# Fitting an antibody to a Tudor-knot domain

Aromatic rings, positive charges and exposed backbone sat side by side at this site. The chemical problem was to cover the rings while still giving nearby polar groups a partner in place of water.

The target was a Tudor-knot domain-containing protein from Strongyloidea, possibly just one domain of it: MGAKKDMKKYEVNEKVLCKHGQYYYEAKIIEIAEEDGETVYIVHYQGWHKRYDERITASETAEMFLPFTEENVARCKVGLVTFVIM

The starting binder was an antibody Fv: VH: EVQLVESGGDLVKPGGSLKLSCAASGFIPDPLSMSWVRQTPDKRLEWVATIILDDGETYYPDTVKGRFTISRDNAKNTLYLQMSSLKSEDTAMYYCTRGGPTGVGYTDTFDYWGQGTSVTVSS VL: NIMMTQSPSSLAVSAGEKVTMNCKSSQSLLFSNDGTNYLAWYQQKPGQSPKLLIYWASTRASGVPDRFTGSGSGTDFTLTISSVQTEDLAVYYCHQDYDGDYYTFGGGTKLEIK

Computed backbone of the complex, before any changes:
């Protein structure tokens, strides 16, 4: 079972692309918590109201986060990323 | 293309009830929220209800809280506004709106508006 | 609640002239965590529904001509039309969505073309 081998630790104020629905959006980790022995990241989507802030567990990050790179940001701004995740 | 079409506006007496509908289509991606915004005869805009599509949470200003209920039917992609205990100051053009931009970044801005449906509350 | 005040209430200019209108909020609309001002501008032409013009204080919505510029931060915001066209005849509204469970609009600025 290789599910945990790519778990990156993230820091407060680190930018990521975070999945919401079928798309990835610019987001920032604004808080890190521990719940039931697992790291939980609180993410804020850039320019979204704070009500949409999400709690992403460390084990979820492989699916929910993409690297915040120029290439991936450009794909998200044109809405092309969704075809990859399916 | 995005389309929002309101219906159900009418002339009603004070104390009456009315249910507005908004048929929605063409959303890609689905919005984060949907809202009703009204424009009174003096041309002022007033937000009156929002529903958050993920969790169904609803929000209202004090002016309509307890009298208006926003709801939706996901199967029909239709938004509703149930209005009760109507007052003369509820007279307005009622617009259905979509919250959040389409796929670039989301906010609670109203990026698409329907044509409106007119409600008149008069004795 | 966040009060939104627009000025002037109306103005008239000739086509081709520069127009500036103002919007002031009773509280800061700048969210420090993301550096975003949660302020939008809407245009409503006669007989039409409002249309989103600017969001996040300075970002033009899709299809909005570049003669429209939003600026400002915190409590003071400006909409500028660099060279007014006849089709810009409208009422312009500002709107805050910083307070996520209570949204408010300014009273509008009516732009007329001489």
């Amino acid at each position: 079972m290789g599910a945990k081998k790519d778990m990156k630790k993230y820091e407060v104020n680190e930018k990521v692309l975070c999945k919401h629905g079928q798309y990835y959006y610019e987001a920032k980790i604004i808080e890190i918590a521990e719940e039931d022995g697992e790291t939980v990241y609180i993410v804020h989507y850039q320019g979204w109201h704070k009500r949409y802030d999400e709690r992403i567990t460390a084990s979820e990050t492989a699916e929910m986060f993409l690297p915040f790179t120029e290439e991936n940001v450009a794909r998200c701004k044109v809405g092309l990323v969704t075809f990859v995740i399916m | 293309e995005v389309q929002l079409v309101e219906s159900g506006g009418d002339l009603v007496k004070p104390g009456g009830s009315l249910k507005l509908s908004c048929a929605a289509s063409g959303f890609i991606p689905d919005p984060l929220s949907m809202s009703w915004v009204r424009q009174t005869p003096d041309k002022r805009l007033e937000w009156v209800a929002t529903i958050i599509l993920d969790d169904g949470e609803t929000y209202y200003p004090d002016t309509v809280k307890g009298r208006f209920t926003i709801s939706r039917d996901n199967a029909k992609n239709t938004l509703y506004l149930q209005m009760s205990s109507l007052k003369s100051e509820d007279t307005a053009m009622y617009y259905c709106t979509r919250g959040g931009p389409t796929g670039v970044g989301y906010t609670d801005t109203f990026d698409y508006w329907g044509q409106g449906t007119s409600v008149t509350v008069s004795s | 609640n966040i009060m939104m005040t627009q000025s002037p209430s109306s103005l008239a200019v000739s086509a081709g002239e520069k127009v500036t209108m103002n919007c002031k909020s009773s509280q800061s609309l700048l969210f420090s965590n993301d550096g975003t001002n949660y302020l939008a501008w809407y245009q409503q032409k006669p007989g039409q529904s409002p249309k989103l013009l600017i969001y996040w204080a300075s970002t033009r919505a899709s299809g909005v001509p570049d003669r429209f510029t939003g600026s400002g931060s915190g409590t003071d915001f400006t909409l500028t039309i660099s060279s007014v066209q006849t089709e810009d005849l409208a009422v312009y509204y500002c709107h805050q969505d910083y307070d996520g469970d209570y949204y408010t609009f300014g009273g509008g600025t009516k732009l007329e073309i001489k």

Every structure and outcome here was computed, with no binding measurements involved. H: and L: mark the binder's heavy and light chains, numbered sequentially, and unprefixed residues belong to the target.

## 1. H:Ile52Asp/L:Asp34Gly

H:Ile52, in CDR-H2, rested against Arg51, while L:Asp34, in CDR-L1, hydrogen-bonded with His44, Gln46 and Gly47. The model suggested that this pair left affinity far lower than before. No reliable pose emerged, perhaps because glycine gave up the aspartate's side-chain bonds, though either change could have been responsible.

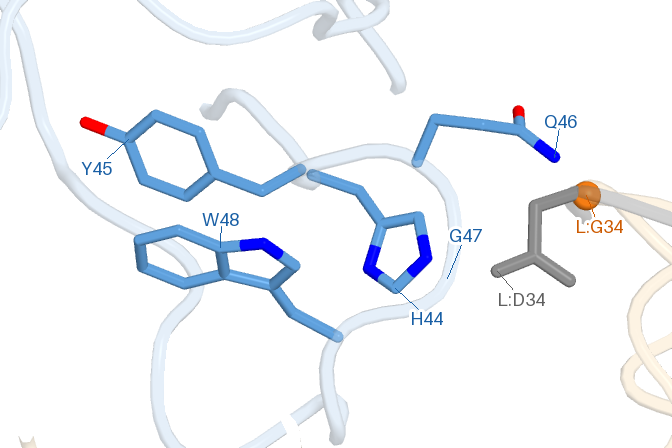
L:Asp34Gly is overlaid on the earlier pose near His44, Gln46 and Gly47, with the old side chain gray, the new orange and the target blue. These views use one predicted model apiece and draw its polar contacts as dashes; the text follows the consensus of the predictions, so the two can differ.

## 2. H:Asp54Lys/L:Phe31Glu

H:Asp54 only brushed His20, and L:Phe31 lay against His44. Introducing these changes raised predicted affinity, and both were kept. H:Lys54 formed a salt bridge with Glu54, while L:Glu31 grazed His44 and Lys50. Better charge matching was a plausible reason.

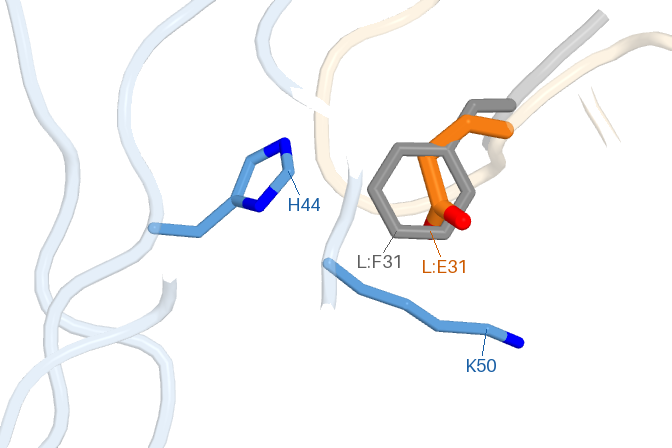
L:Phe31Glu is shown with His44 and Lys50.

## 3. H:Asp111Tyr/L:Asp101Glu

H:Asp111, in CDR-H3, had no lasting target contact; L:Asp101, in CDR-L3, formed a salt bridge with Arg51. The prediction flagged a possible large affinity gain, and both changes were carried forward. H:Tyr111 remained uninvolved, L:Glu101 merely skimmed Arg51, and H:Val104 gained contact with Lys77. These contacts did not explain so large an effect.

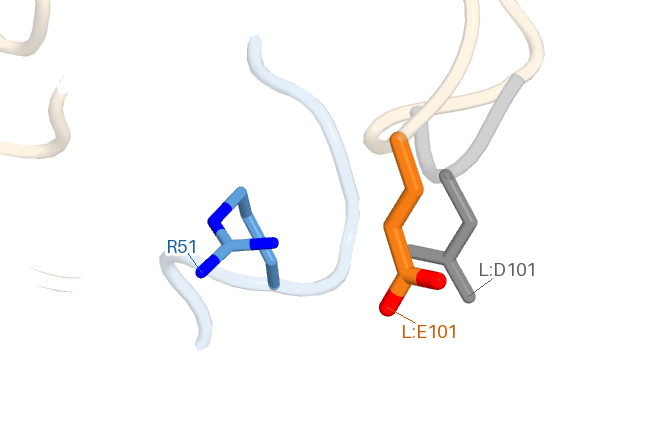
L:Asp101Glu is shown with Arg51.

## 4. H:Pro101Lys/H:Thr109Ser

Neither CDR-H3 residue had steadily touched the target. The variant's computed affinity probably stayed level with the best design so far, which was retained. H:Lys101 lay along Tyr23 and Tyr25 and bonded to Cys76's backbone, while H:Ser109 made no lasting contact. H:Asp108 lost hold of Tyr52, possibly cancelling the gains.

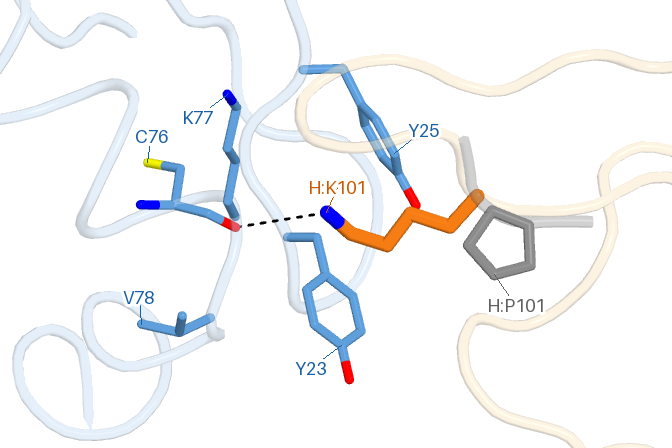
H:Pro101Lys is shown with Tyr23, Tyr25 and Cys76.

## 5. H:Ile52Phe/L:Asn33Gln

H:Ile52 touched Arg51 and Tyr52; L:Asn33 made a backbone hydrogen bond with Lys28 and leaned on Ile30 and His44. The model put affinity lower than before, so the pair was dropped. Both replacements kept those contacts, but H:Tyr59 lost Arg51, hinting that extra bulk disturbed the neighbours.

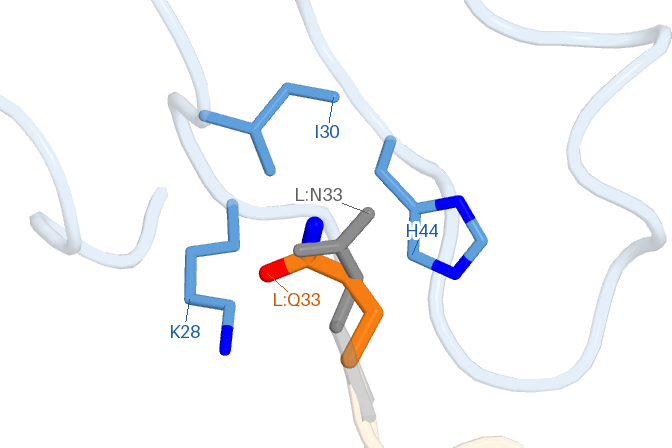
L:Asn33Gln is shown with Lys28, Ile30 and His44.

## 6. H:Pro29Tyr/H:Asp108Met

H:Pro29, in CDR-H1, sat against Tyr23, and H:Asp108 hydrogen-bonded to Tyr52. Introducing the pair sharply lowered predicted affinity, and it was discarded. H:Tyr29 additionally reached Phe83, but H:Met108 found no partner, and H:Tyr106 lost Tyr25 and its backbone bond with Trp48. CDR-H3 had apparently been unsettled.

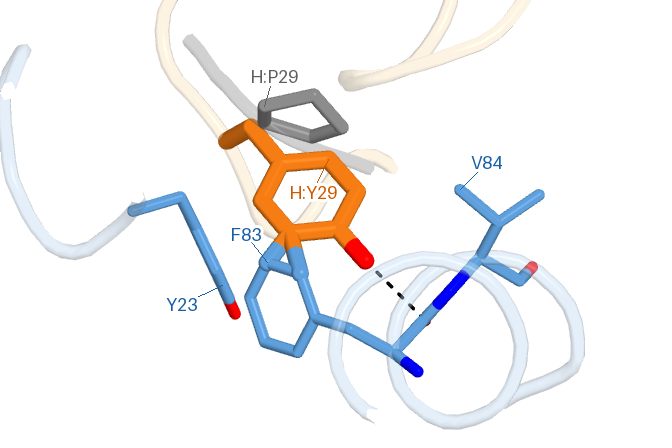
H:Pro29Tyr is shown near Tyr23 and Phe83, with the old binder overlaid on the new pose.

## 7. H:Leu32Met/L:Asn33Asp

H:Leu32 nestled against Trp48 and Tyr52, while L:Asn33 met Lys28, Ile30 and His44. The model flagged a possible affinity loss, and neither change was kept. H:Met32 added His20, and L:Asp33 traded its partners for a salt bridge with Lys50. The pose shifted, and lost contacts, including H:Tyr106's bond with Trp48, seemingly outweighed the new charge pairs.

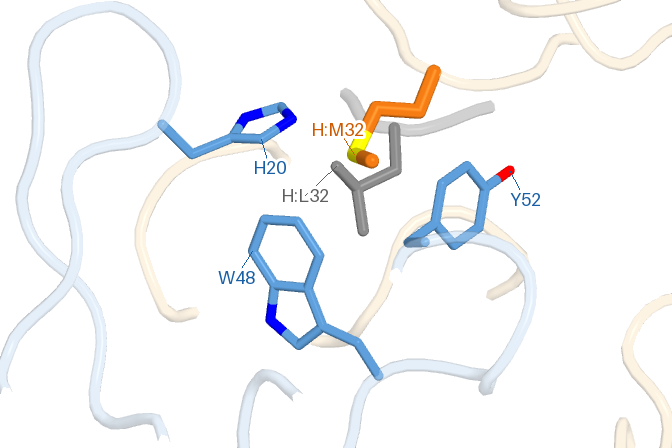
H:Leu32Met is shown with His20, Trp48 and Tyr52.

## 8. L:Asp34Leu/L:Gly100Leu

L:Asp34 bonded with His44, Gln46 and Gly47, and L:Gly100 made a backbone bond with His49. Predicted affinity probably sank far below the best design so far, ruling the candidate out. In a shifted pose, L:Leu100 met Lys50 and Arg51, while L:Leu34 kept only its contact with His44. Leucine resembles aspartate in shape but lacks its hydrogen-bonding oxygens, a likely cost here.

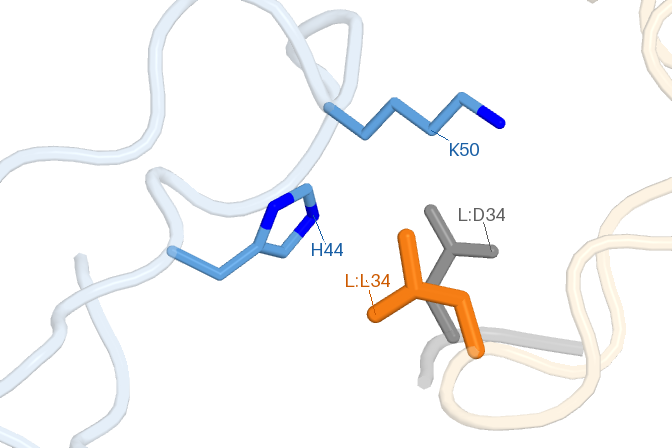
L:Asp34Leu is shown near His44 and Lys50, with the old binder overlaid on the new pose.

## 9. H:Asp108Leu/L:Asn33Ser

H:Asp108 bonded to Tyr52, and L:Asn33 engaged Lys28, Ile30 and His44. The model suggested much lower affinity, so both originals stayed. H:Leu108 made no steady contact, L:Ser33 retained only the Lys28 bond, and the binder shifted. As with methionine at H:108, H:Tyr106 lost its Trp48 bond, suggesting that greasy replacements there disturbed the loop.

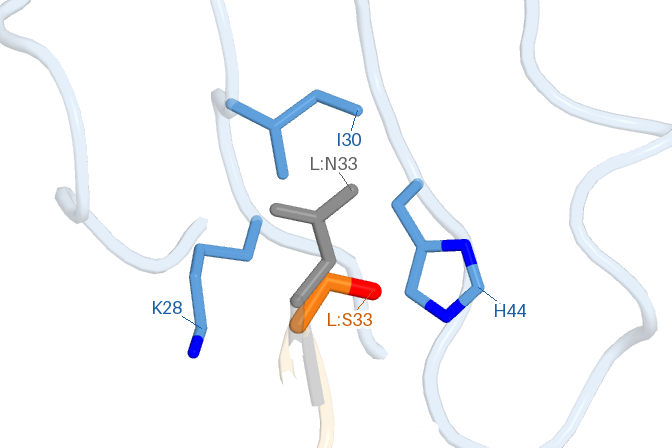
L:Asn33Ser is shown with Lys28, Ile30 and His44.

## 10. H:Gly103Pro/L:Glu31Asp

H:Gly103 grazed Lys77, as L:Glu31 did His44 and Lys50. Introducing these changes reduced predicted affinity, and they were set aside. Those light touches persisted, but H:Val104 lost Lys77 and L:Tyr98 its backbone bond with His49. Proline may have restricted a loop that needed glycine's flexibility.

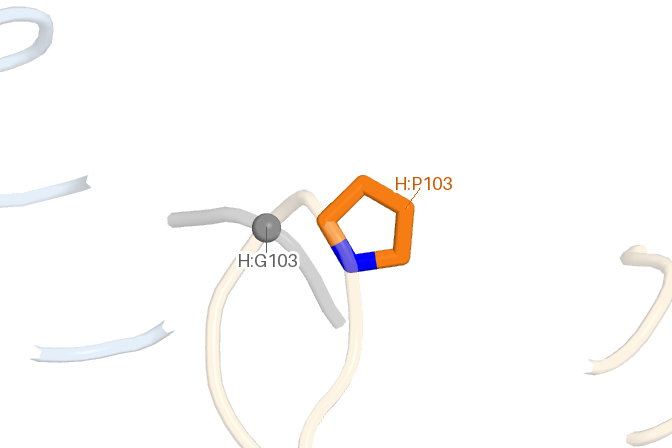
H:Gly103Pro is shown with no target residue close enough to draw.

## 11. H:Tyr106His/L:Tyr38Glu

Both tyrosines lay against Trp48 and made backbone-mediated bonds with it; H:Tyr106 also covered Tyr25, and L:Tyr38 covered Gly47. The prediction flagged a possible steep affinity loss, and the pair was rejected. The pose moved, leaving H:His106 just brushing Trp48 and L:Glu38 just brushing Gly47. Smaller, more polar side chains presumably could not replace the broad aromatic faces.

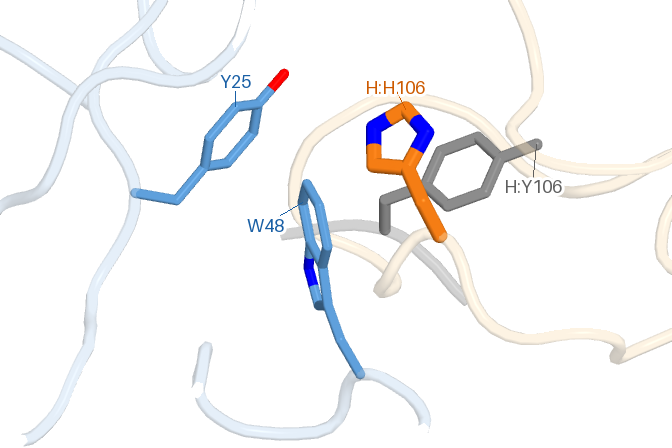
H:Tyr106His is shown near Tyr25 and Trp48, with the old binder overlaid on the new pose.

## 12. H:Pro29Leu/H:Glu57Leu

H:Pro29 touched Tyr23, and H:Glu57 formed a salt bridge with Arg51. Computed affinity probably matched the best design so far, which stayed in place. H:Leu29 kept Tyr23 and added Val78, while H:Leu57 lost the bridge. The effects may have cancelled, or both may have been small.

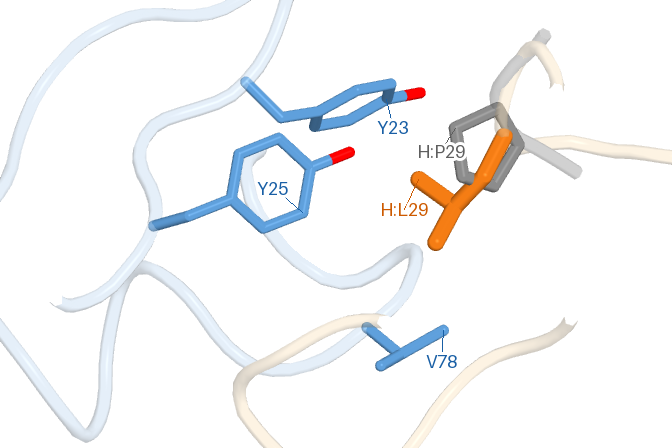
H:Pro29Leu is shown with Tyr23, Tyr25 and Val78.

## 13. H:Gly103Tyr/L:Glu31Ser

H:Gly103 had only glancing contact with Lys77, and L:Glu31 with His44 and Lys50. The model left affinity lower than before, and neither change survived. H:Tyr103 reached Val81, L:Ser31 lost touch, and H:Tyr59 released Arg51. H:Val104 again lost Lys77, consistent with a need for glycine next door, although both candidates testing this also altered L:Glu31.

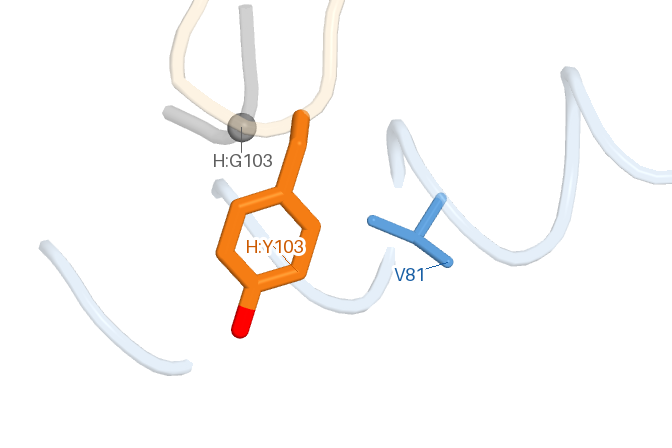
H:Gly103Tyr is shown with Val81.

## 14. H:Pro101Lys/H:Thr102Val/L:Gly35Asp/L:Tyr103Trp

None of these residues had a steady target contact. Introducing all four raised predicted affinity, and they were adopted. Only H:Lys101 engaged the target, laying its chain along Tyr23 and Tyr25 and bonding to the backbones of Cys76 and Lys77. H:Val104 gained Leu17, while H:Asp108 released Tyr52. Lysine suited this mix of rings and carbonyls, but it had brought no net gain in candidate 4, so its companions may have helped indirectly.

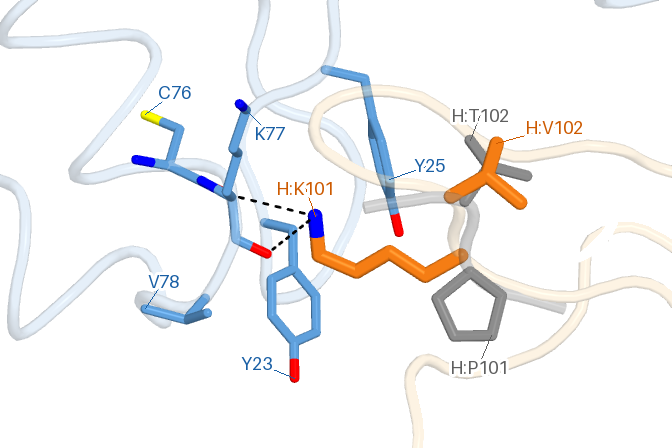
H:Pro101Lys and H:Thr102Val are shown with Tyr23, Tyr25, Cys76 and Lys77.

## 15. H:Thr109Ser/L:Tyr102Thr

Neither residue consistently touched the target. The model flagged affinity as possibly unchanged, and the pair was not taken up. The replacements also stayed clear, which may explain the tolerance, though L:Asp99 lost a backbone bond with His49.

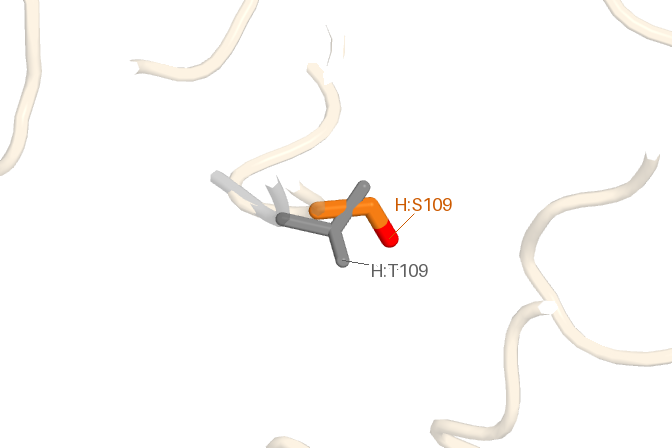
H:Thr109Ser is shown with no target residue within drawing range.

## 16. H:Val104Leu/L:Asp34Ser

H:Val104 sat among Leu17, Val73, Cys76 and Lys77, pairing backbones with Glu26; L:Asp34 bonded with His44, Gln46 and Gly47. Predicted affinity probably fell below the best design so far, and the candidate was dropped. H:Leu104 preserved valine's contacts, but L:Ser34 lost the bonds to His44 and Gly47. As with glycine and leucine at L:34, the missing carboxylate was a plausible cause.

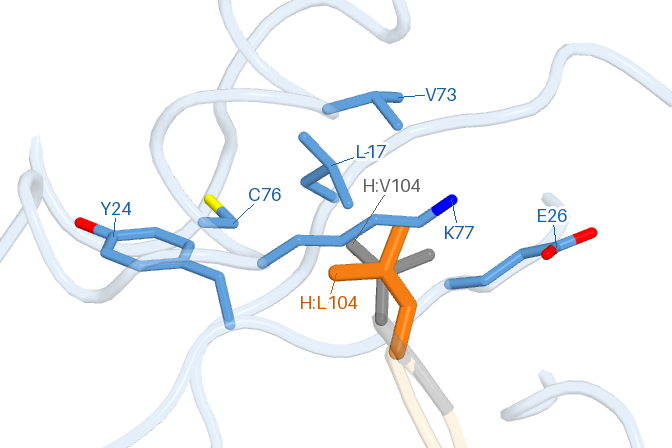
H:Val104Leu is shown with Leu17, Glu26, Val73, Cys76 and Lys77.

## What this target wants

Candidate 14 was the best overall, with a confidently modelled interface and predicted affinity far above the start. It combined H:Asp54Lys/H:Pro101Lys/H:Thr102Val/H:Asp111Tyr with L:Phe31Glu/L:Gly35Asp/L:Asp101Glu/L:Tyr103Trp.

Its sequence was: VH: EVQLVESGGDLVKPGGSLKLSCAASGFIPDPLSMSWVRQTPDKRLEWVATIILKDGETYYPDTVKGRFTISRDNAKNTLYLQMSSLKSEDTAMYYCTRGGKVGVGYTDTFYYWGQGTSVTVSS VL: NIMMTQSPSSLAVSAGEKVTMNCKSSQSLLESNDDTNYLAWYQQKPGQSPKLLIYWASTRASGVPDRFTGSGSGTDFTLTISSVQTEDLAVYYCHQDYDGEYWTFGGGTKLEIK

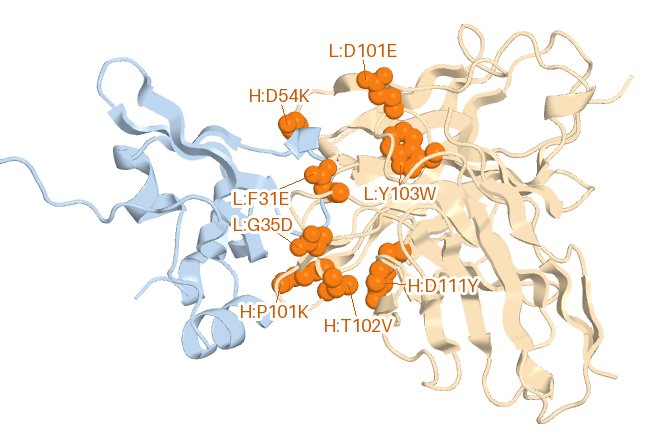
The final complex is shown with the target pale blue, the binder pale orange and side chains differing from the start as orange spheres.

Changes always came in groups, so individual preferences remained inferences. The predictions favored tyrosines at H:106 and L:38 around Trp48, aspartate at L:34 for His44 through Gly47, and asparagine at L:33 beside Lys28. They also favored aliphatic side chains at H:32, H:52 and H:104, against Trp48, Arg51 and Tyr52, and the Leu17 patch. Lysine fitted at H:101 along Tyr23 and Tyr25, and at H:54 near Tyr52.

The predictions argued against shrinking the central tyrosines, removing L:Asp34's carboxylate, replacing H:Gly103 or putting a greasy residue at H:108. They gave little reason to chase salt bridges or peripheral contacts at the expense of the aromatic packing and backbone hydrogen bonds around Trp48.